# Mutating a nanobody against a PadR family regulator

The starting design is a 113-residue nanobody, modelled against a loop and a neighboring helix of a PadR family transcriptional regulator from Nonomuraea.

Target sequence: MAGSPRMTPQTISVLRELLNDPLAEHYGLGLCKATGIAGGTLYPILIRLEEYGWVESRWDDPAAHQGRPPRRHYRITEDGLESGREAIARAGEKRRRAAGSRRPGIAGGTA

Starting nanobody: QVQLQESGGGLVQAGGSLRLSCAASGNIKGFSRLGWYRQAPGKEREFVAAIFENGVTYYADSVKGRFTISRDNAKNTVYLQMNSLKPEDTAVYYCASVGKTYWGQGTQVTVSS

Computed backbone of the complex, before any changes:
């Protein structure tokens, strides 16, 4: 049974950054800086996106390291491009519909 | 190893059109996605458009609706059709491979008002 990742604001920020330049590869630290999201939150998001097949990762070529540890690079997949755009649009439509609705459906008192 | 060669740049008046080409040669399996970037004088290089092997396309907001990226897999060539050109589209346009590992030498596009 396949689903899609929950579209939290942080997940949307990560997806927007990946979609901003679909040919780019990113380090986790670079994504932290670009999104303002701390690593403790960012890396679980990347793991989930990779589990859904929206992101893929690879390690640096070890032959070119000059003794540095290899770094993991992330990039958006074809599925992530298509599904990520749809998910962002769907999340934005839900927010617009909620903001534009004058009918109070459910009280916002749940915790 | 992959080589990319851009062509089709030139001088055009605002509102006009140009079509850029990016011919790719070398290891064809490395061409799963190709894209266009541009760099105006004194500015950083920015993403313009990308096309994936399955035909999915993606565009920067500044060009959406005006530019169309396409590919001809038989010729290993990617095209950028640029319509409704504006002076702010003036830049050197570069073709790039996935991961931005390989770049072409660039082709100048100049849009006069």
């Amino acid at each position: 049974m396949a689903g899609s990742p929950r579209m939290t604001p942080q997940t949307i920020s990560v997806l927007r950054e990946l979609l901003n330049d679909p040919l780019a590869e990113h380090y986790g630290l670079g994504l932290c800086k670009a999104t303002g999201i701390a690593g403790g939150t960012l890396y679980p998001i990347l793991i989930r996106l990779e589990e859904y097949g929206w992101v893929e990762s690879r390690w640096d070529d070890p032959a070119a390291h000059q003794g540095r540890p290899p770094r993991r690079h992330y990039r958006i997949t074809e599925d992530g491009l298509e599904s990520g755009r749809e998910a962002i649009a769907r999340a934005g439509e839900k927010r617009r519909r909620a903001a534009g609705s004058r009918r109070p459906g459910i009280a916002g008192g749940t915790a | 190893q992959v080589q990319l060669q851009e062509s089709g740049g030139g001088l055009v008046q605002a509102g006009g059109s140009l079509r850029l080409s990016c011919a790719a040669s070398g290891n064809i399996k490395g061409f799963s996605r190709l894209g266009w970037y541009r760099q105006a004088p004194g500015k950083e290089r920015e993403f313009v458009a990308a096309i994936f092997e399955n035909g999915v396309t993606y565009y920067a907001d500044s060009v959406k609706g005006r530019f169309t990226i396409s590919r001809d897999n038989a010729k290993n060539t990617v095209y950028l059709q640029m319509n409704s050109l504006k002076p702010e589209d003036t830049a050197v346009y570069y073709c790039a491979s996935v991961g931005k590992t390989y770049w072409g030498q660039g082709t100048q596009v100049t849009v006069s008002s």

All structures and binding effects described here are computed, not measured. Residues are numbered sequentially along each chain, not by an antibody scheme.

The target's D21–L23 loop rests against the nanobody's framework residues Y37 and F47 and its CDR3 residues G99 and K100. CDR2 follows the target helix carrying E78, L81, E82 and R85, while R33 in CDR1 forms salt bridges with the target's E56 and E78. Each variant is built on the best design so far, called the reference, and compared with it.

## S97E+G99Y

This pair of CDR3 mutations is predicted to weaken binding. In the reference, S97 only grazes the target's L23, and G99 makes a backbone hydrogen bond with it. The variant cannot be placed reliably on the target, so its contacts are unknown. Added charge or bulk could be responsible, and neither mutation is kept.

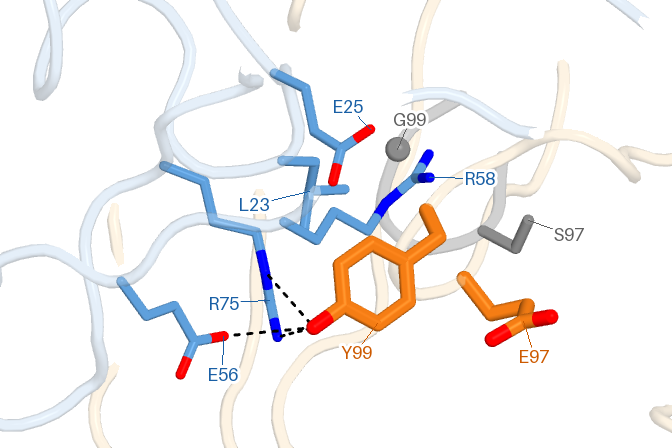
S97E+G99Y near the target's L23, E25 and R75, with old side chains in gray, new ones in orange and target residues in blue. Each close-up shows one of several predicted models, with close polar atoms joined by dashes; the discussion ignores those that don't recur across predictions.

## K100H

The modelled interaction gets stronger with K100H in CDR3. Lysine forms a salt bridge with the target's D21 and leans on L23. Histidine hydrogen-bonds to D21 and lies against both L23 and A24, while the nanobody's A50 also reaches L23. A compact polar ring may suit this partly nonpolar loop better than a flexible, charged chain. This variant becomes the reference.

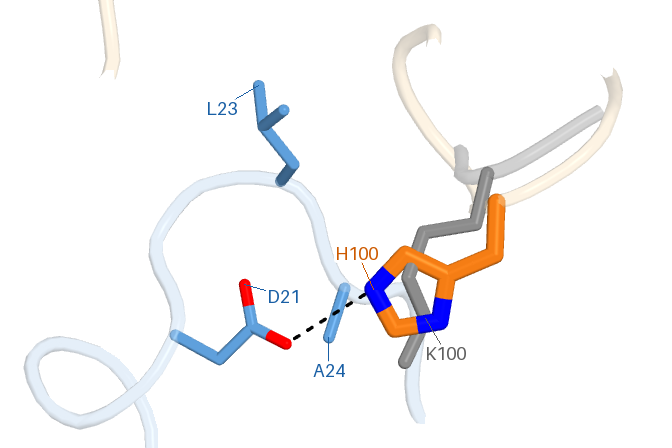
K100H beside the target's D21, L23 and A24.

## G35V

G35V, in CDR1, is predicted to be strongly deleterious. The glycine makes only glancing contact with the target's L23, and with valine the prediction gives no trustworthy arrangement of the complex. A branched side chain may take up room that the target loop needs, though that is an inference. Glycine stays.

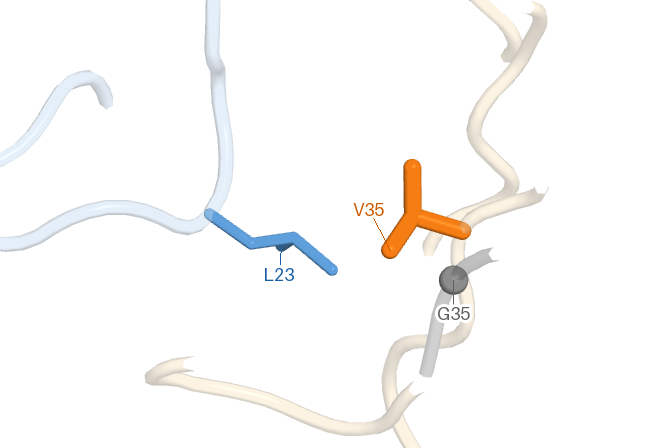
G35V next to the target's L23.

## Y58A+V98L

Combining Y58A in CDR2 with V98L in CDR3 has a positive predicted effect. Y58 touches the target's L19, P22, L81 and R85, hydrogen-bonding to R85 and the L19 backbone; alanine retains only the L81 contact. Leucine at 98 keeps valine's contact with the target's R75 and extends to L23. The nanobody's R33 also gains a hydrogen bond to the target's P22 backbone.

Better coverage of L23 or relief of crowding by the helix could explain the gain, but the two cannot be separated. Both mutations enter the reference.

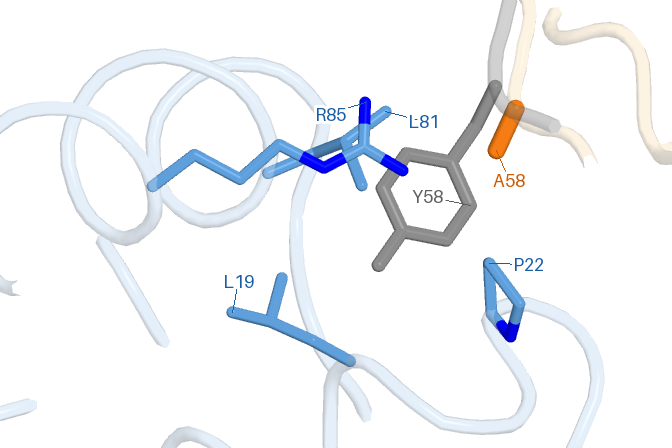
Y58A with the target's L19, P22, L81 and R85.

## L98D

L98D is predicted to be neutral. Aspartate trades leucine's packing against the target's L23 and R75 for a salt bridge with R75. The nanobody's R33 now touches R75 and pairs with E78, but loses its bond to the P22 backbone. Charge pairing seems to offset the lost nonpolar contact, and the reference keeps leucine.

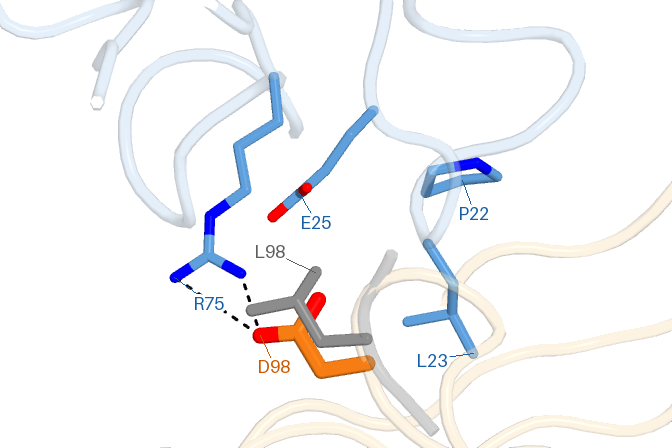
L98D among the target's P22, L23, E25 and R75.

## R33N

Predicted binding is about the same with R33N in CDR1. Arginine hydrogen-bonds to the target backbone at P22 and I76 and touches L23, whereas asparagine merely brushes L23 and E78. The nanobody's F52 gains contact with L23 as Y37 and H100 lose it. Removing a positive charge near the target's R75 may compensate for the missing bonds. R33 is retained.

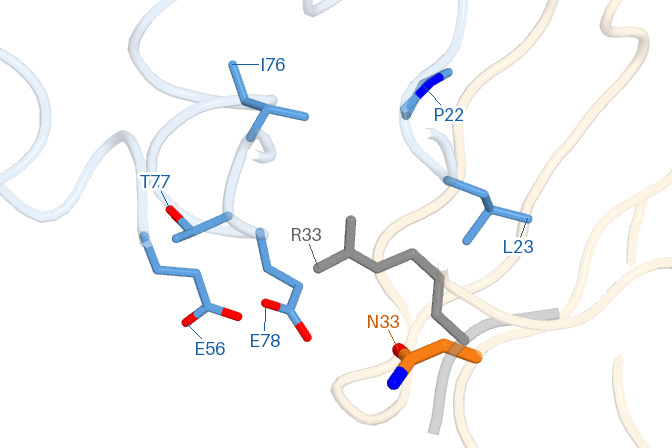
R33N with the target's P22, L23, I76 and E78.

## N54R

With N54R in CDR2, the nanobody is predicted to bind more tightly. Asparagine scarcely reaches the target's E78. Arginine lies along it, adds a hydrogen bond involving the backbone, and forms salt bridges with E78, D79 and E82.

The nanobody's E53 and G55 also engage E78, and F52 picks up L23, although R33 and Y37 lose some hold on the target loop. A long, positive side chain plausibly helps CDR2 settle against this acidic patch. N54R is carried forward.

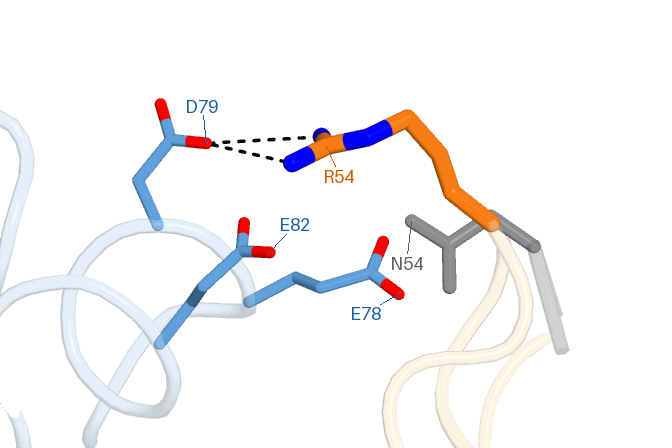
N54R at the target's E78, D79 and E82.

## L34F

L34F leaves the modelled interaction essentially unchanged. Leucine and phenylalanine at this CDR1 position both just skim the target's L23, so the ring adds no useful surface. The nanobody's R54 loses its salt bridge with E82 at no evident cost. The reference stays as it is.

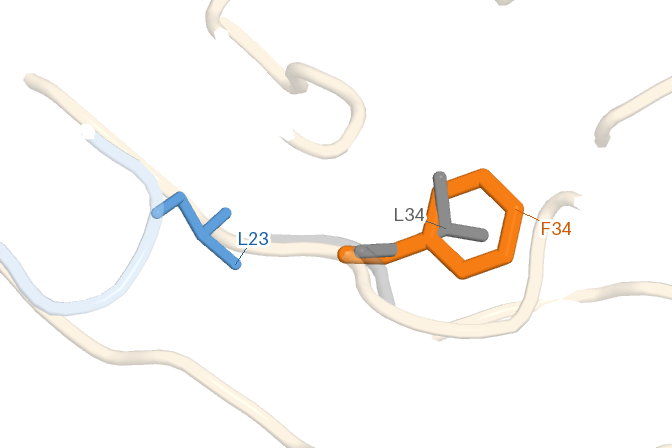
L34F near the target's L23.

## R54K

The predicted effect of R54K is neutral. Lysine preserves the packing and backbone hydrogen bond with the target's E78, but not arginine's salt bridges. Those particular pairings therefore seem dispensable; the close fit to E78 and a positive charge near the acidic patch may be what count. Arginine remains.

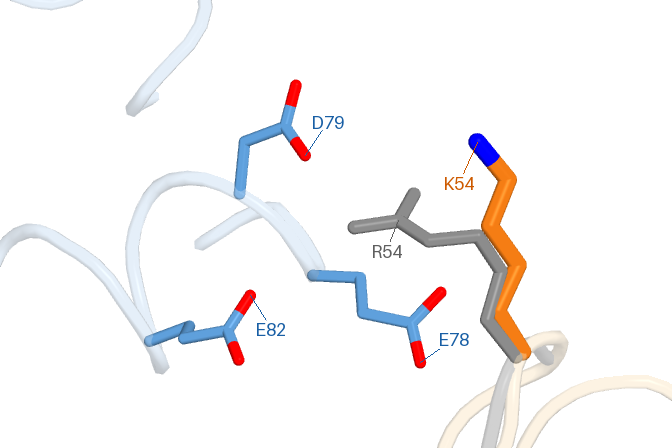
R54K facing the target's E78, D79 and E82.

## S97N

S97N, in CDR3, makes no real difference to predicted binding. Like serine, asparagine sits at the fringe of the target's L23 and finds no hydrogen-bond partner on the target. The position appears to tolerate either small polar residue, and serine is kept.

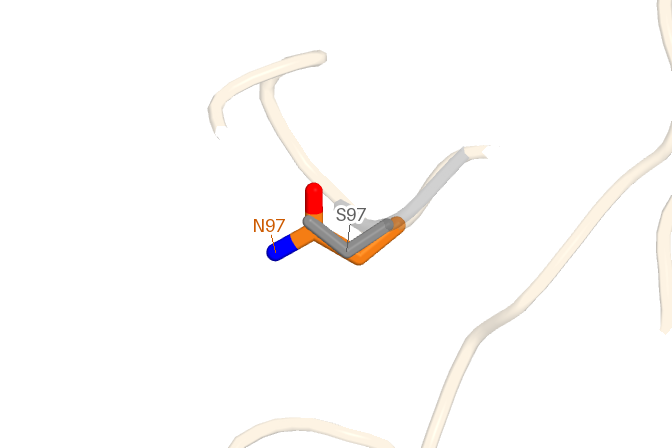
S97N, with no target residue close enough to be drawn.

## L34Y

L34Y is predicted to be neutral. Tyrosine has the same marginal contact with the target's L23 as leucine, and its hydroxyl adds no bond across the interface. Together with L34F, this suggests that the side chain contributes little to recognition. Leucine stays.

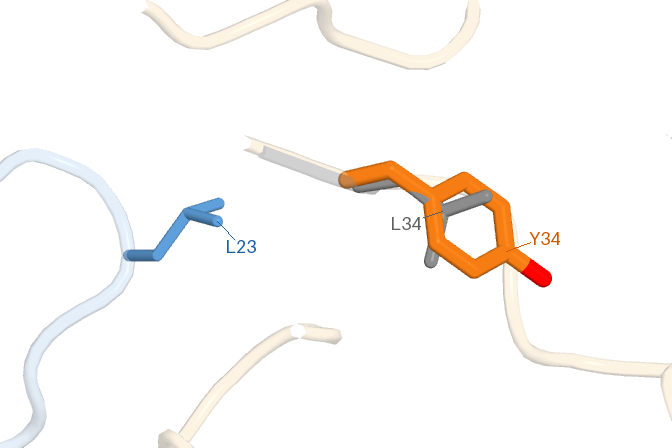
L34Y near the target's L23.

## G35L+H100F

The predicted effect of G35L+H100F is strongly negative. No dependable model of the complex emerges, so the new contacts cannot be read. Phenylalanine could not reproduce histidine's side-chain hydrogen bond to the target's D21, and leucine adds bulk near L23. The second change echoes G35V, but either mutation could contribute, and both are dropped.

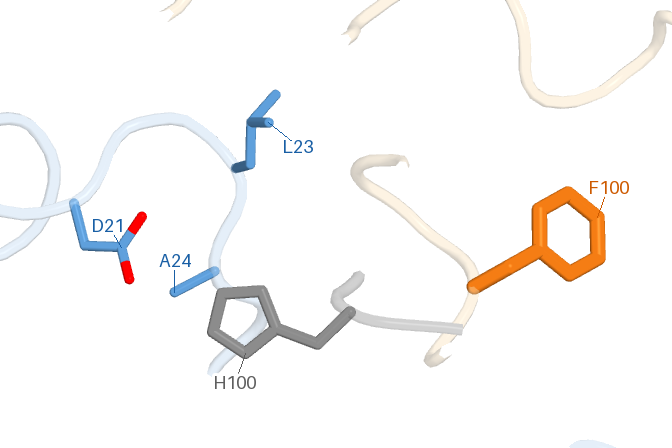
H100F beside the target's D21, L23 and A24, with the variant laid onto the earlier design's pose.

## F52W

The modelled interaction gets much weaker with F52W in CDR2. Phenylalanine sits between the target's loop and helix, touching P22, L23, T77, E78 and L81. Tryptophan keeps these contacts except T77. Elsewhere in the nanobody, R33 loses its bond to the I76 backbone, F47 leaves D21, and E53 leaves E78.

The larger ring may wedge the surfaces apart, although the contact changes look modest for so large a penalty. F52 is retained.

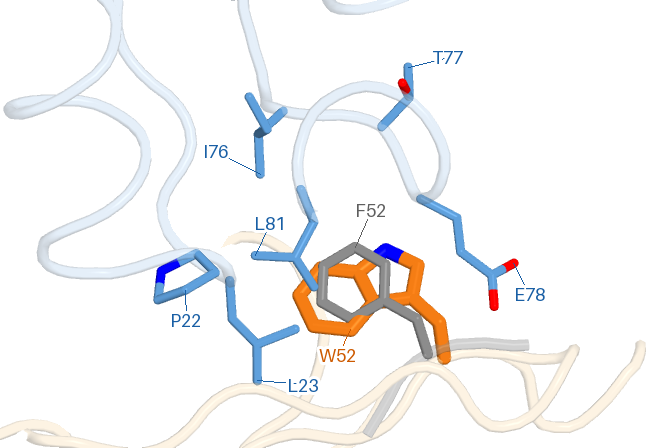
F52W among the target's P22, L23, T77, E78 and L81.

## V56S

V56S, in CDR2, neither strengthens nor weakens predicted binding appreciably. Serine gives up valine's contact with the target's L81 but adds side-chain hydrogen bonds to E78 and E82. The nanobody's R33 shifts from the target's E56 toward P22 and L23, and Y37 regains L23 as A50 loses it. These exchanges appear to balance, and valine remains.

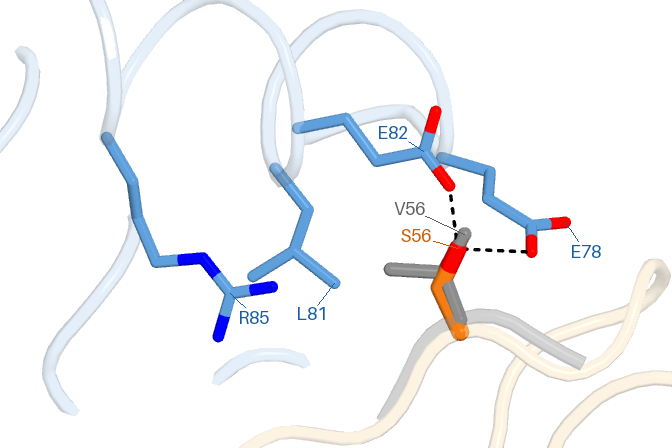
V56S against the target's E78, L81, E82 and R85.

## E53S+V56S

Together, E53S and V56S are predicted to be neutral. Serine at 53 removes a negative charge beside the target's E78 and hydrogen-bonds to it instead. Serine at 56 again bonds to E78 and E82. However, the nanobody's R54 loses its salt bridges to those same residues, so the serines may simply replace one polar interaction with another. Neither is adopted.

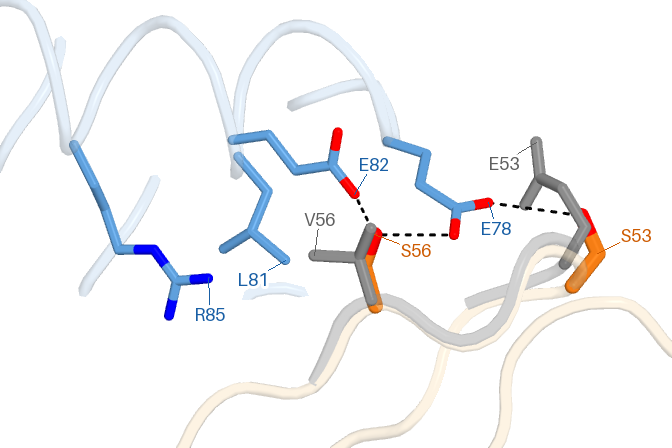
E53S+V56S along the target's E78, L81, E82 and R85.

## L98A+G99Y

With L98A+G99Y in CDR3, the nanobody is predicted to bind more weakly. Alanine loses leucine's contact with the target's R75 and hardly reaches L23. Tyrosine keeps the backbone hydrogen bond to L23 and adds contacts with E25 and R75.

Lost packing at 98 or the replacement of a flexible glycine could be the cause. Both variants containing G99Y fare worse, but neither tests it alone. The reference is unchanged.

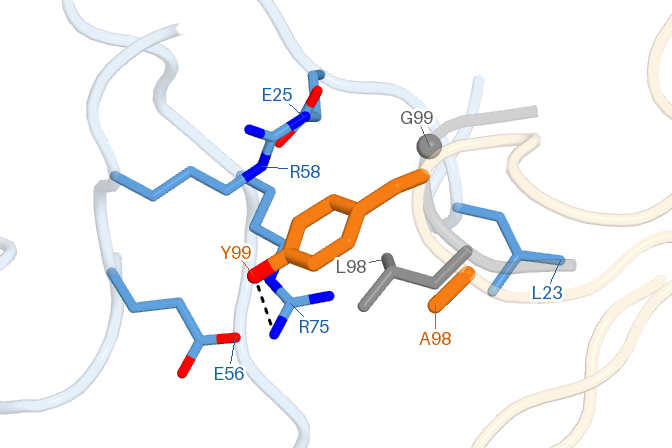
L98A+G99Y near the target's L23, E25 and R75.

## The resulting design

The best design carries N54R+Y58A+V98L+K100H. It is predicted to bind much more tightly than the starting nanobody, and its interface is modelled with confidence.

Final nanobody: QVQLQESGGGLVQAGGSLRLSCAASGNIKGFSRLGWYRQAPGKEREFVAAIFERGVTAYADSVKGRFTISRDNAKNTVYLQMNSLKPEDTAVYYCASLGHTYWGQGTQVTVSS

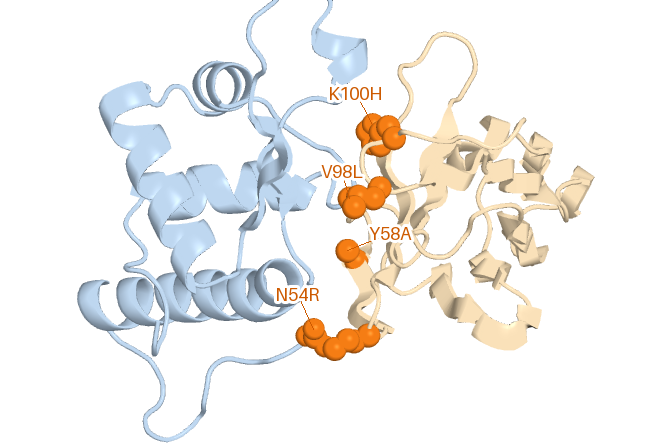
The whole complex, with the target in pale blue, the nanobody in pale orange and side chains that differ from the start as orange spheres.

## What this target wants from a binder

The predictions favor a close fit around the target's D21–A24 loop. The binder's Y37 and H100 supply polar rings that hydrogen-bond to D21, F47 covers P22, and A50, L98 and the G99 backbone meet L23. Position 98 accepts either leucine for packing or aspartate to pair with the target's R75.

Along the target's acidic helix, the models favor arginine or lysine at binder position 54, with phenylalanine at 52 spanning helix and loop. Alanine suffices at 58, at least alongside V98L. The tested changes at binder positions 33, 34, 53 and 56, like S97N, bring no predicted gain, even when they add hydrogen bonds.

The main thing to avoid appears to be extra bulk near the target's P22 and L23. The predictions favor keeping glycine at binder position 35, avoiding tryptophan at 52 and, less certainly, leaving G99 alone.